Researcher: The target is the ribosomal processing cysteine protease Prp from a Bacillota bacterium.

Target sequence: MIQVELYEDAQGLMVGFRVHGHAGFAPHGEDIVCAAVSALTQTAVLGLAEHAGAQPRVDVQEGELSCELPSYEDQGVQLLLKTMVSGLEQIAARYPDYVTLKRISEKGGFGHDVSV

Starting minibinder: MKVTLKEMLDFMDEVVEKVKKGEMTAEDVMQAMKDKGFYEAAKKDPIYKYLLGVIFVAVIHAEANQ

This is the structural model for those sequences.
Amino acid sequence: MIQVELYEDAQGLMVGFRVHGHAGFAPHGEDIVCAAVSALTQTAVLGLAEHAGAQPRVDVQEGELSCELPSYEDQGVQLLLKTMVSGLEQIAARYPDYVTLKRISEKGGFGHDVSV
Amino acid sequence: MKVTLKEMLDFMDEVVEKVKKGEMTAEDVMQAMKDKGFYEAAKKDPIYKYLLGVIFVAVIHAEANQ
């Protein structure tokens, strides 16, 4: 199963995301569900880096992609992320046994220690 | 048989239209991609794998919005 974790601040703005696991939909190298998820996430990272100026911090490992956004509040950044999520939600709705999304509240997005 | 990027893009346009019309299912598209050797091309070149994923995203979007 592919697990998509969407990290959001208290206002619901996305601060990052993590994708891990394998769908298990088809044999390795033929898994179209994995290919679709990879295409959506890689395109979003490309747009964030080259067109939104967000300078995403991306870590890629076998079966795992994580993306952190040091500056995430820009409307263009949020539009790219929402577009990616809309596509991922359609894949998950069509293949619920193979892709899941969950939203995770990230308190570090509030200035809870702004005096330091 | 050598698969080209143009062949894959032309395929995407064709199957998206057929899916919108209800003439093909996502499963029919998967079989057609296998028959045309697109999976084999995707194993050898990440750009082909990326485009395979783009095609499938477009197909699922068309299916959901019939």
């Amino acid at each position: 199963m592919i697990q998509v974790e969407l990290y959001e601040d208290a206002q619901g703005l996305m601060v990052g995301f993590r994708v891990h696991g394998h769908a298990g939909f088809a044999p390795h190298g033929e898994d179209i569900v994995c290919a679709a998820v990879s295409a959506l996430t890689q395109t979003a990272v490309l747009g964030l880096a080259e067109h939104a100026g967000a300078q995403p911090r991306v870590d890629v490992q076998e079966g795992e992609l994580s993306c952190e956004l040091p500056s995430y509040e820009d409307q263009g950044v949020q539009l790219l992320l929402k577009t990616m999520v809309s596509g991922l939600e359609q894949i998950a709705a069509r293949y619920p046994d193979y892709v899941t999304l969950k939203r995770i509240s990230e308190k570090g997005g509030f200035g809870h220690d702004v005096s330091v | 048989m050598k698969v080209t990027l143009k062949e894959m893009l032309d395929f995407m346009d064709e199957v998206v239209e057929k899916v919108k019309k209800g003439e093909m299912t996502a499963e029919d598209v998967m079989q057609a991609m296998k028959d045309k050797g697109f999976y084999e091309a995707a194993k050898k070149d990440p750009i082909y794998k990326y485009l395979l994923g783009v095609i499938f995203v477009a197909v699922i979007h068309a299916e959901a919005n019939q």

Modeller: All the structures and binding effects we discuss are computed predictions, not laboratory measurements.

Researcher: How does the binder replacement H61G look for binding?

Modeller: Unremarkable, with predicted binding about unchanged. His61, on the binder's fourth helix, hydrogen-bonds to the target's Gln90. Glycine has no side chain to do that, so the bond may be dispensable, though this design's placement is uncertain. The starting design remains the incumbent.

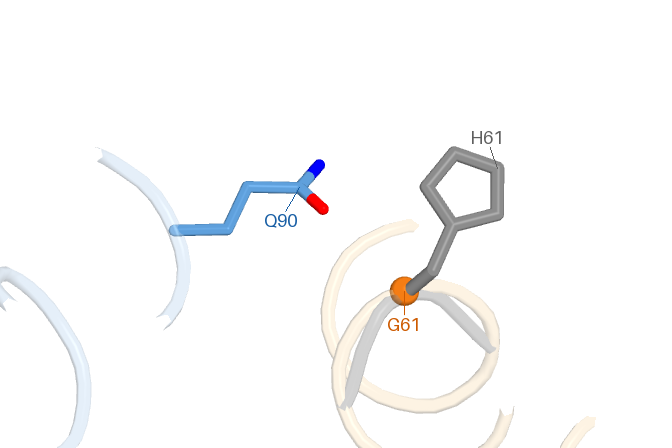
H61G beside target Gln90, with the old side chain gray, the new residue orange and target residues blue. Here and below, any dashes link polar atoms that lie close in one sampled model; only those that persist from model to model count as bonds in the text.

Researcher: If the Y39S, Y50V and I60Y variant were made, would it lose grip on the target?

Modeller: Yes, its grip is expected to loosen. In the incumbent, Tyr39 on helix 3 rests against target Glu30. On helix 4, Tyr50 meets target Ala39 and hydrogen-bonds to Thr43, while Ile60 nestles among the target's Gln90, Ile91, Arg94 and Tyr95. Shrinking both tyrosines could sacrifice contact, and enlarging Ile60 could crowd it, but no reliable pose shows which matters.

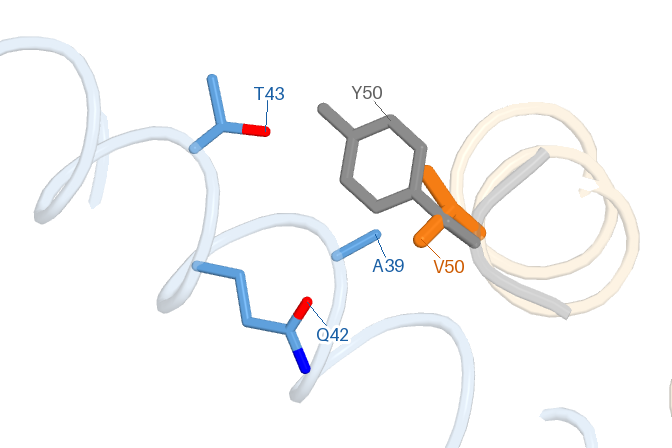
Y50V overlaid on the incumbent's pose, near target Ala39, Gln42 and Thr43.

Researcher: Does the M30A variant still hold onto the target as well as before?

Modeller: Yes, about as well in the prediction. Met30 on binder helix 2 lies against target Phe25 and Ile32, whereas alanine makes no lasting contact here. A new salt bridge between binder Lys34 and target Glu30 may compensate. The replacement is not kept.

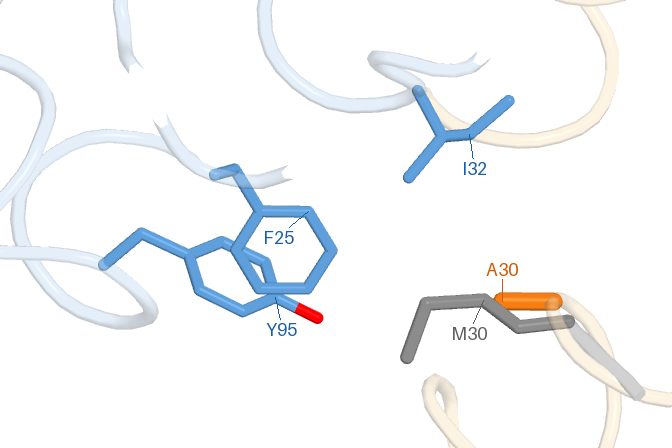
M30A with target Phe25, Ile32 and Tyr95.

Researcher: Does K49M compromise recognition of the target?

Modeller: No, predicted recognition improves. Lys49 on binder helix 4 only grazes target Ala35, while methionine settles against both Gly29 and Ala35. Those small residues offer no countercharge for lysine, so a flexible, nonpolar side chain probably suits them better. K49M is carried forward in the new incumbent.

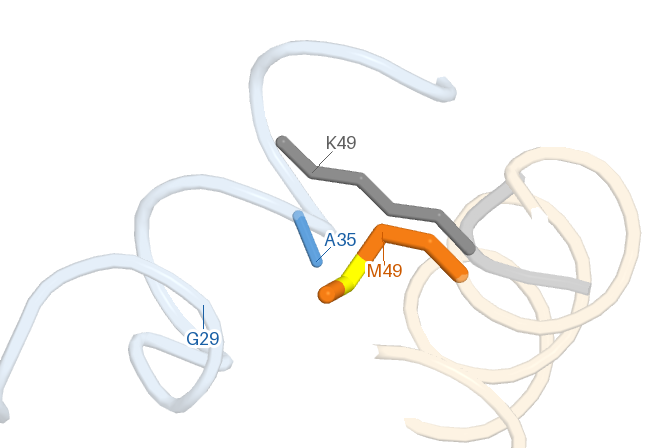
K49M with target Gly29 and Ala35.

Researcher: Real talk, is combining F56M, E63D and N65H bad news for binding?

Modeller: Yes, modelled binding suffers. All three sit on binder helix 4, where Phe56 presses against target Ile32 and Tyr95, Glu63 forms a salt bridge with target Arg94, and Asn65 brushes target Gln90. Methionine gives up the aromatic ring, and aspartate keeps the charge with less reach. Either could hurt, but the new contacts are unresolved.

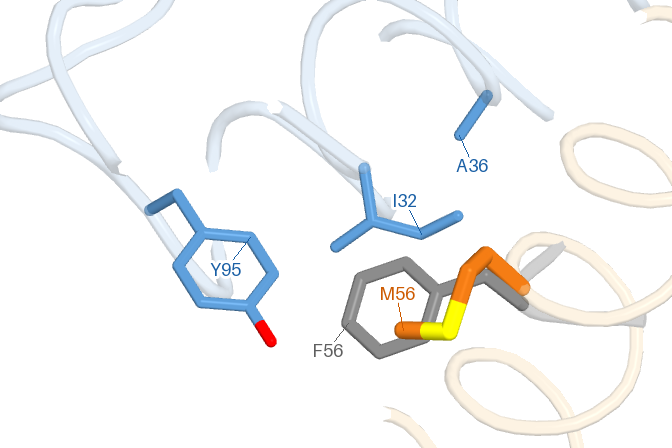
F56M with target Ile32, Ala36 and Tyr95.

Researcher: True or false: with Y39E, the binder no longer binds as well as the incumbent.

Modeller: True, it is predicted to bind less well. The binder's Tyr39 leans on target Glu30, which the new glutamate hardly reaches. The likely cost is trading a broad ring for a negative charge beside another negative charge. Tyr39 stays.

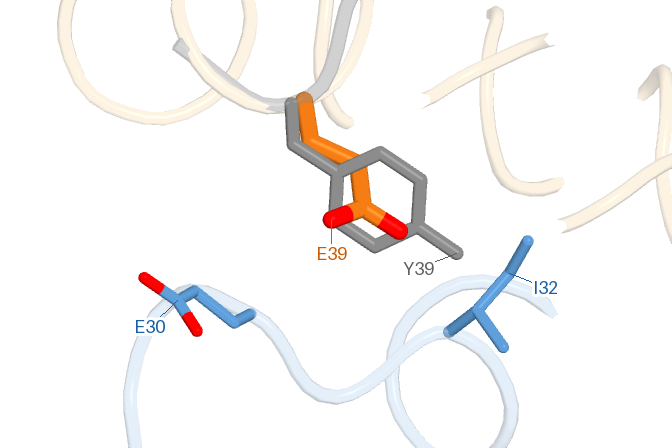
Y39E with target Glu30 and Ile32.

Researcher: How do I60Y, E63Y and N65L together look for binding?

Modeller: Very poor; predicted binding deteriorates sharply, and no dependable pose emerges. On the binder, tyrosine may be too bulky for Ile60's place beside target Ile91 and Tyr95, and it cannot reproduce Glu63's salt bridge to target Arg94. Asn65 has little contact to lose, though its replacement could also contribute.

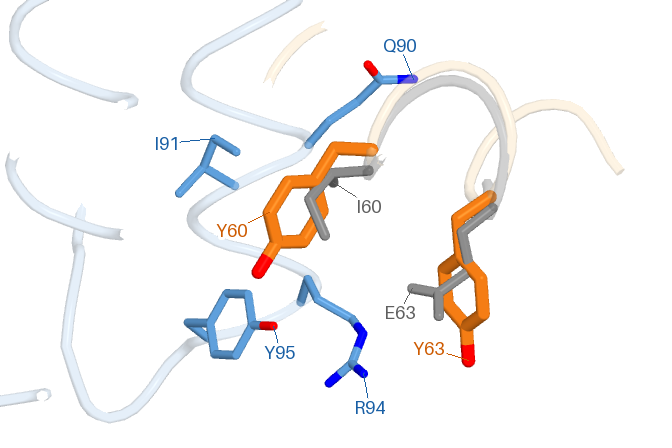
I60Y and E63Y overlaid on the incumbent's pose, with target Gln90, Ile91, Arg94 and Tyr95.

Researcher: If a design with M30V, Y39K and H61S were made, would it lose grip?

Modeller: Yes, its computed grip loosens. The design alters the binder's Met30 contact with target Phe25 and Ile32, its Tyr39 contact with target Glu30, and its His61 bond to target Gln90. Lysine might seem a natural partner for that glutamate, but the pose is too uncertain to show a pairing, and its effect cannot be separated from the others.

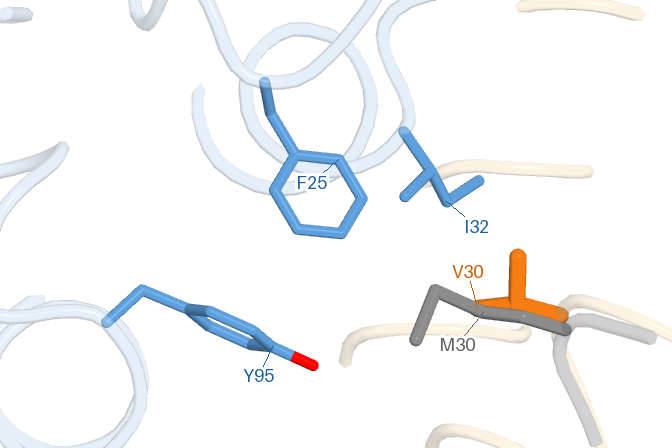
M30V with target Phe25, Ile32 and Tyr95.

Researcher: With M30N, F56M and E63M, does the binder still hold on as well as before?

Modeller: No, it is predicted to hold on far less well. Asparagine brings a polar group to the binder position facing target Phe25 and Ile32, Phe56 loses its ring, and Glu63 loses the charge that pairs with target Arg94. These costs plausibly add up, although there is no trustworthy structure to confirm it.

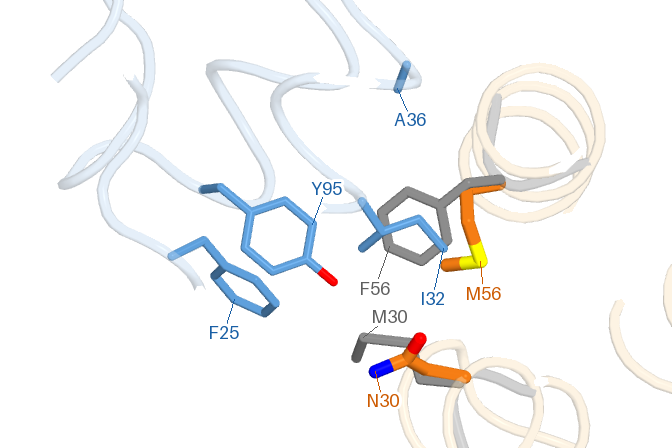
F56M and M30N overlaid on the incumbent's pose, with target Phe25, Ile32, Ala36 and Tyr95.

Researcher: Do E27D, M30A and N65D compromise recognition?

Modeller: No, predicted recognition improves greatly, and all three enter the incumbent. On binder helix 2, Asp27 keeps Glu27's salt bridge to target Arg94 and adds a hydrogen bond to Tyr95. Binder Ala30 touches target Phe25 but releases Ile32, and Asp65 loses the faint contact with target Gln90. Elsewhere, binder Lys43 loses its packing and salt bridge with target Glu30, and Ile60 leaves target Arg94.

Since M30A alone is about neutral in the starting design, the shorter acid at 27 is an appealing explanation, but no design isolates it.

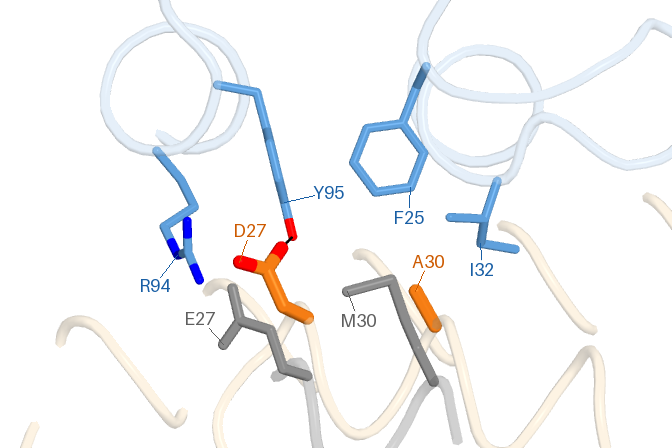
E27D and M30A with target Phe25, Ile32, Arg94 and Tyr95.

Researcher: Frankly, are D27E, A30G and M49I bad news for binding?

Modeller: Yes, predicted binding suffers badly. With no settled pose, the reasons are inferences. Lengthening binder Asp27 may forfeit its bond to target Tyr95. Glycine removes the Ala30 methyl facing target Phe25 and can destabilize a helix. Branched isoleucine may not reach target Gly29 and Ala35 as the binder's Met49 does.

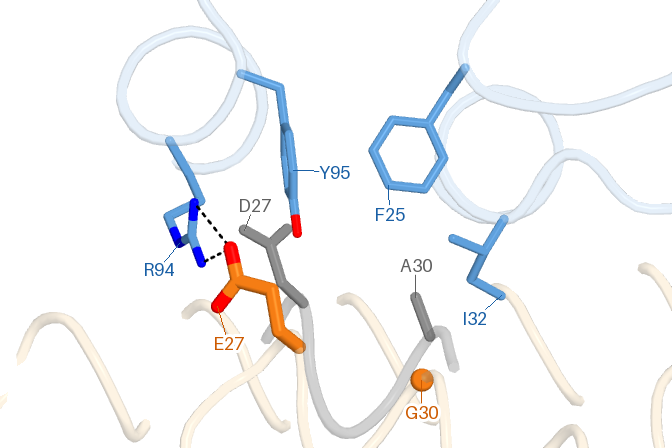
D27E and A30G with target Phe25, Ile32, Arg94 and Tyr95.

Researcher: True or false: with L9K, M12K and Y50R, the binder no longer binds as well as the incumbent.

Modeller: False; it is now predicted to bind better. Binder Arg50 exchanges tyrosine's contacts with target Ala39 and Thr43 for a hydrogen bond to Gln42, which may suit a long hydrogen-bond donor. Binder Lys34 also gains a salt bridge to target Glu30. Positions 9 and 12, on binder helix 1, make no persistent target contact before or after, though their lysines could act indirectly. All three replacements are carried forward.

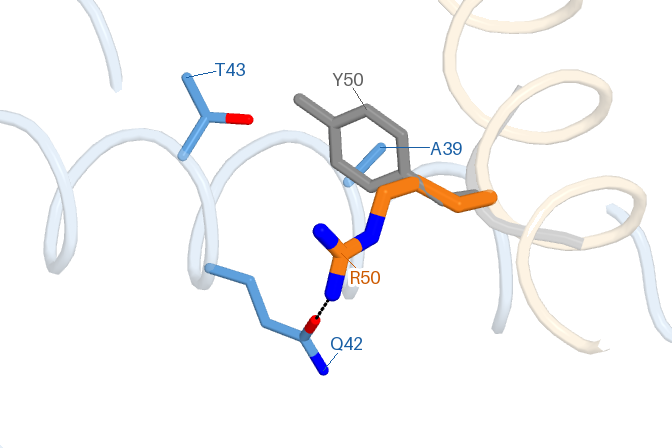
Y50R with target Ala39, Gln42 and Thr43.

Researcher: How does a design with V54W, I60H and E63Y look for binding?

Modeller: Very poor; modelled binding falls steeply. Val54 on binder helix 4 only skims target Ala39, but that need not mean there is room for tryptophan. Histidine puts a polar ring where binder Ile60 meets target Gln90, Ile91 and Tyr95, and tyrosine again removes the acid facing target Arg94. The design cannot be placed reliably, so each remains only a suspect.

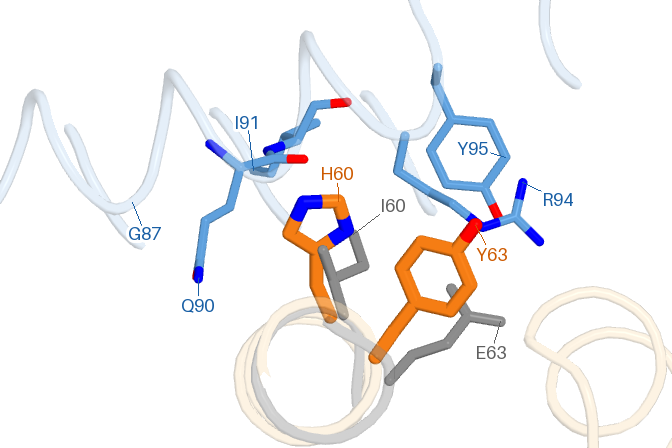
I60H and E63Y overlaid on the incumbent's pose, with target Gln90, Ile91, Arg94 and Tyr95.

Researcher: If H61G were made in the current incumbent, would it lose grip?

Modeller: No, its expected grip stays about the same. The binder's His61 hydrogen bond to target Gln90 gives way to a glancing contact from glycine, again suggesting that the bond contributes little. The incumbent keeps histidine.

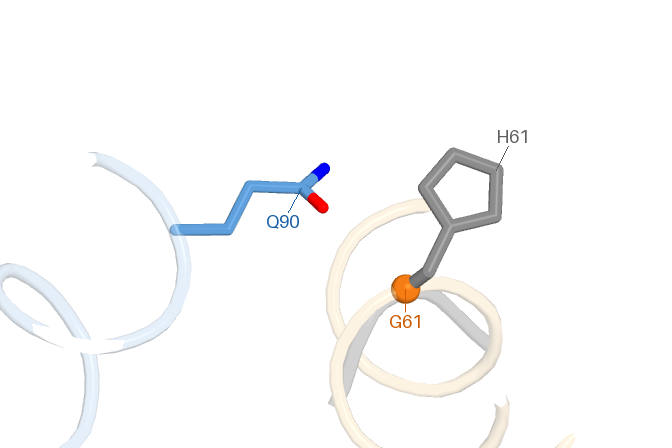
H61G with target Gln90.

Researcher: Does the D27L, Y39I and A64M variant still hold on as well as before?

Modeller: No, its predicted hold is far weaker. Leucine can make neither of binder Asp27's polar links to target Arg94 and Tyr95, and isoleucine lacks the ring that Tyr39 lays against target Glu30. Methionine adds bulk on binder helix 4, where Ala64 just reaches target Gln90. Where the new side chains end up is unclear.

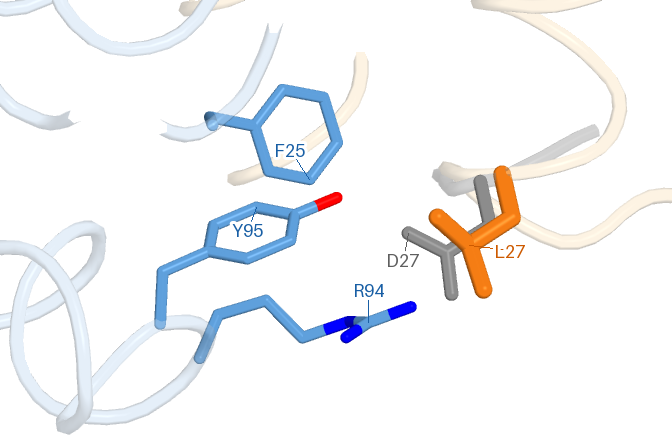
D27L overlaid on the incumbent's pose, with target Phe25, Arg94 and Tyr95.

Researcher: Do A26K, F56L and H61N compromise recognition?

Modeller: Yes, predicted recognition is severely compromised, with no convincing pose. Ala26 on binder helix 2 lightly touches target Arg94 and Tyr95, so lysine could bring crowding and charge repulsion. Leucine may cover target Ile32, Ala36 and Tyr95 less well than binder Phe56. Losing His61's bond to target Gln90 seems a weaker explanation, given the glycine results, though asparagine could behave differently.

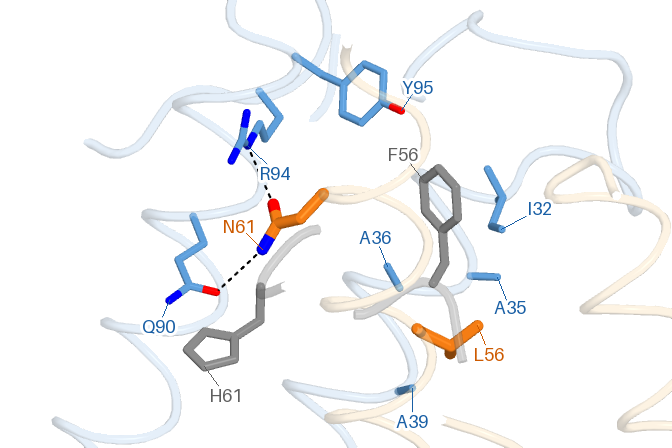
F56L and H61N with target Ile32, Ala36, Gln90 and Tyr95.

Researcher: Which design comes out best overall?

Modeller: The one carrying L9K, M12K, E27D, M30A, K49M, Y50R and N65D. It is predicted to bind far better than the start, and its interface is modelled with confidence.

Its sequence: MKVTLKEMKDFKDEVVEKVKKGEMTADDVAQAMKDKGFYEAAKKDPIYMRLLGVIFVAVIHAEADQ

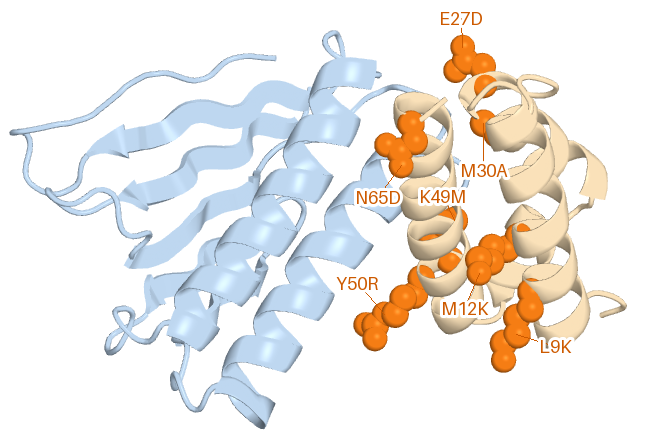
The final complex, with the target pale blue, the binder pale orange and side chains that differ from the start as orange spheres.

Researcher: So what does this target want from a binder?

Modeller: The predictions favor a nonpolar center: binder Met33 and Phe56 against target Ile32, Val57 against target Ala36 and Leu40, and Ile60 against target Ile91 and Tyr95. Single replacements give the clearest support for methionine over lysine at binder position 49, facing target Gly29 and Ala35, and tyrosine over glutamate at 39, facing target Glu30.

Around that center, the favored binder offers Asp27 and Glu63 to target Arg94, with the aspartate also bonding to Tyr95. It sets a small Ala30 against target Phe25, Arg50 toward target Gln42, and Lys34 opposite target Glu30. His61's hydrogen bond appears optional.

The predictions argue against an acid at binder position 39. They also disfavor removing the acids at 27 or 63, losing the ring at 56, or putting a ring at 60, although those warnings all come from replacements made in combination.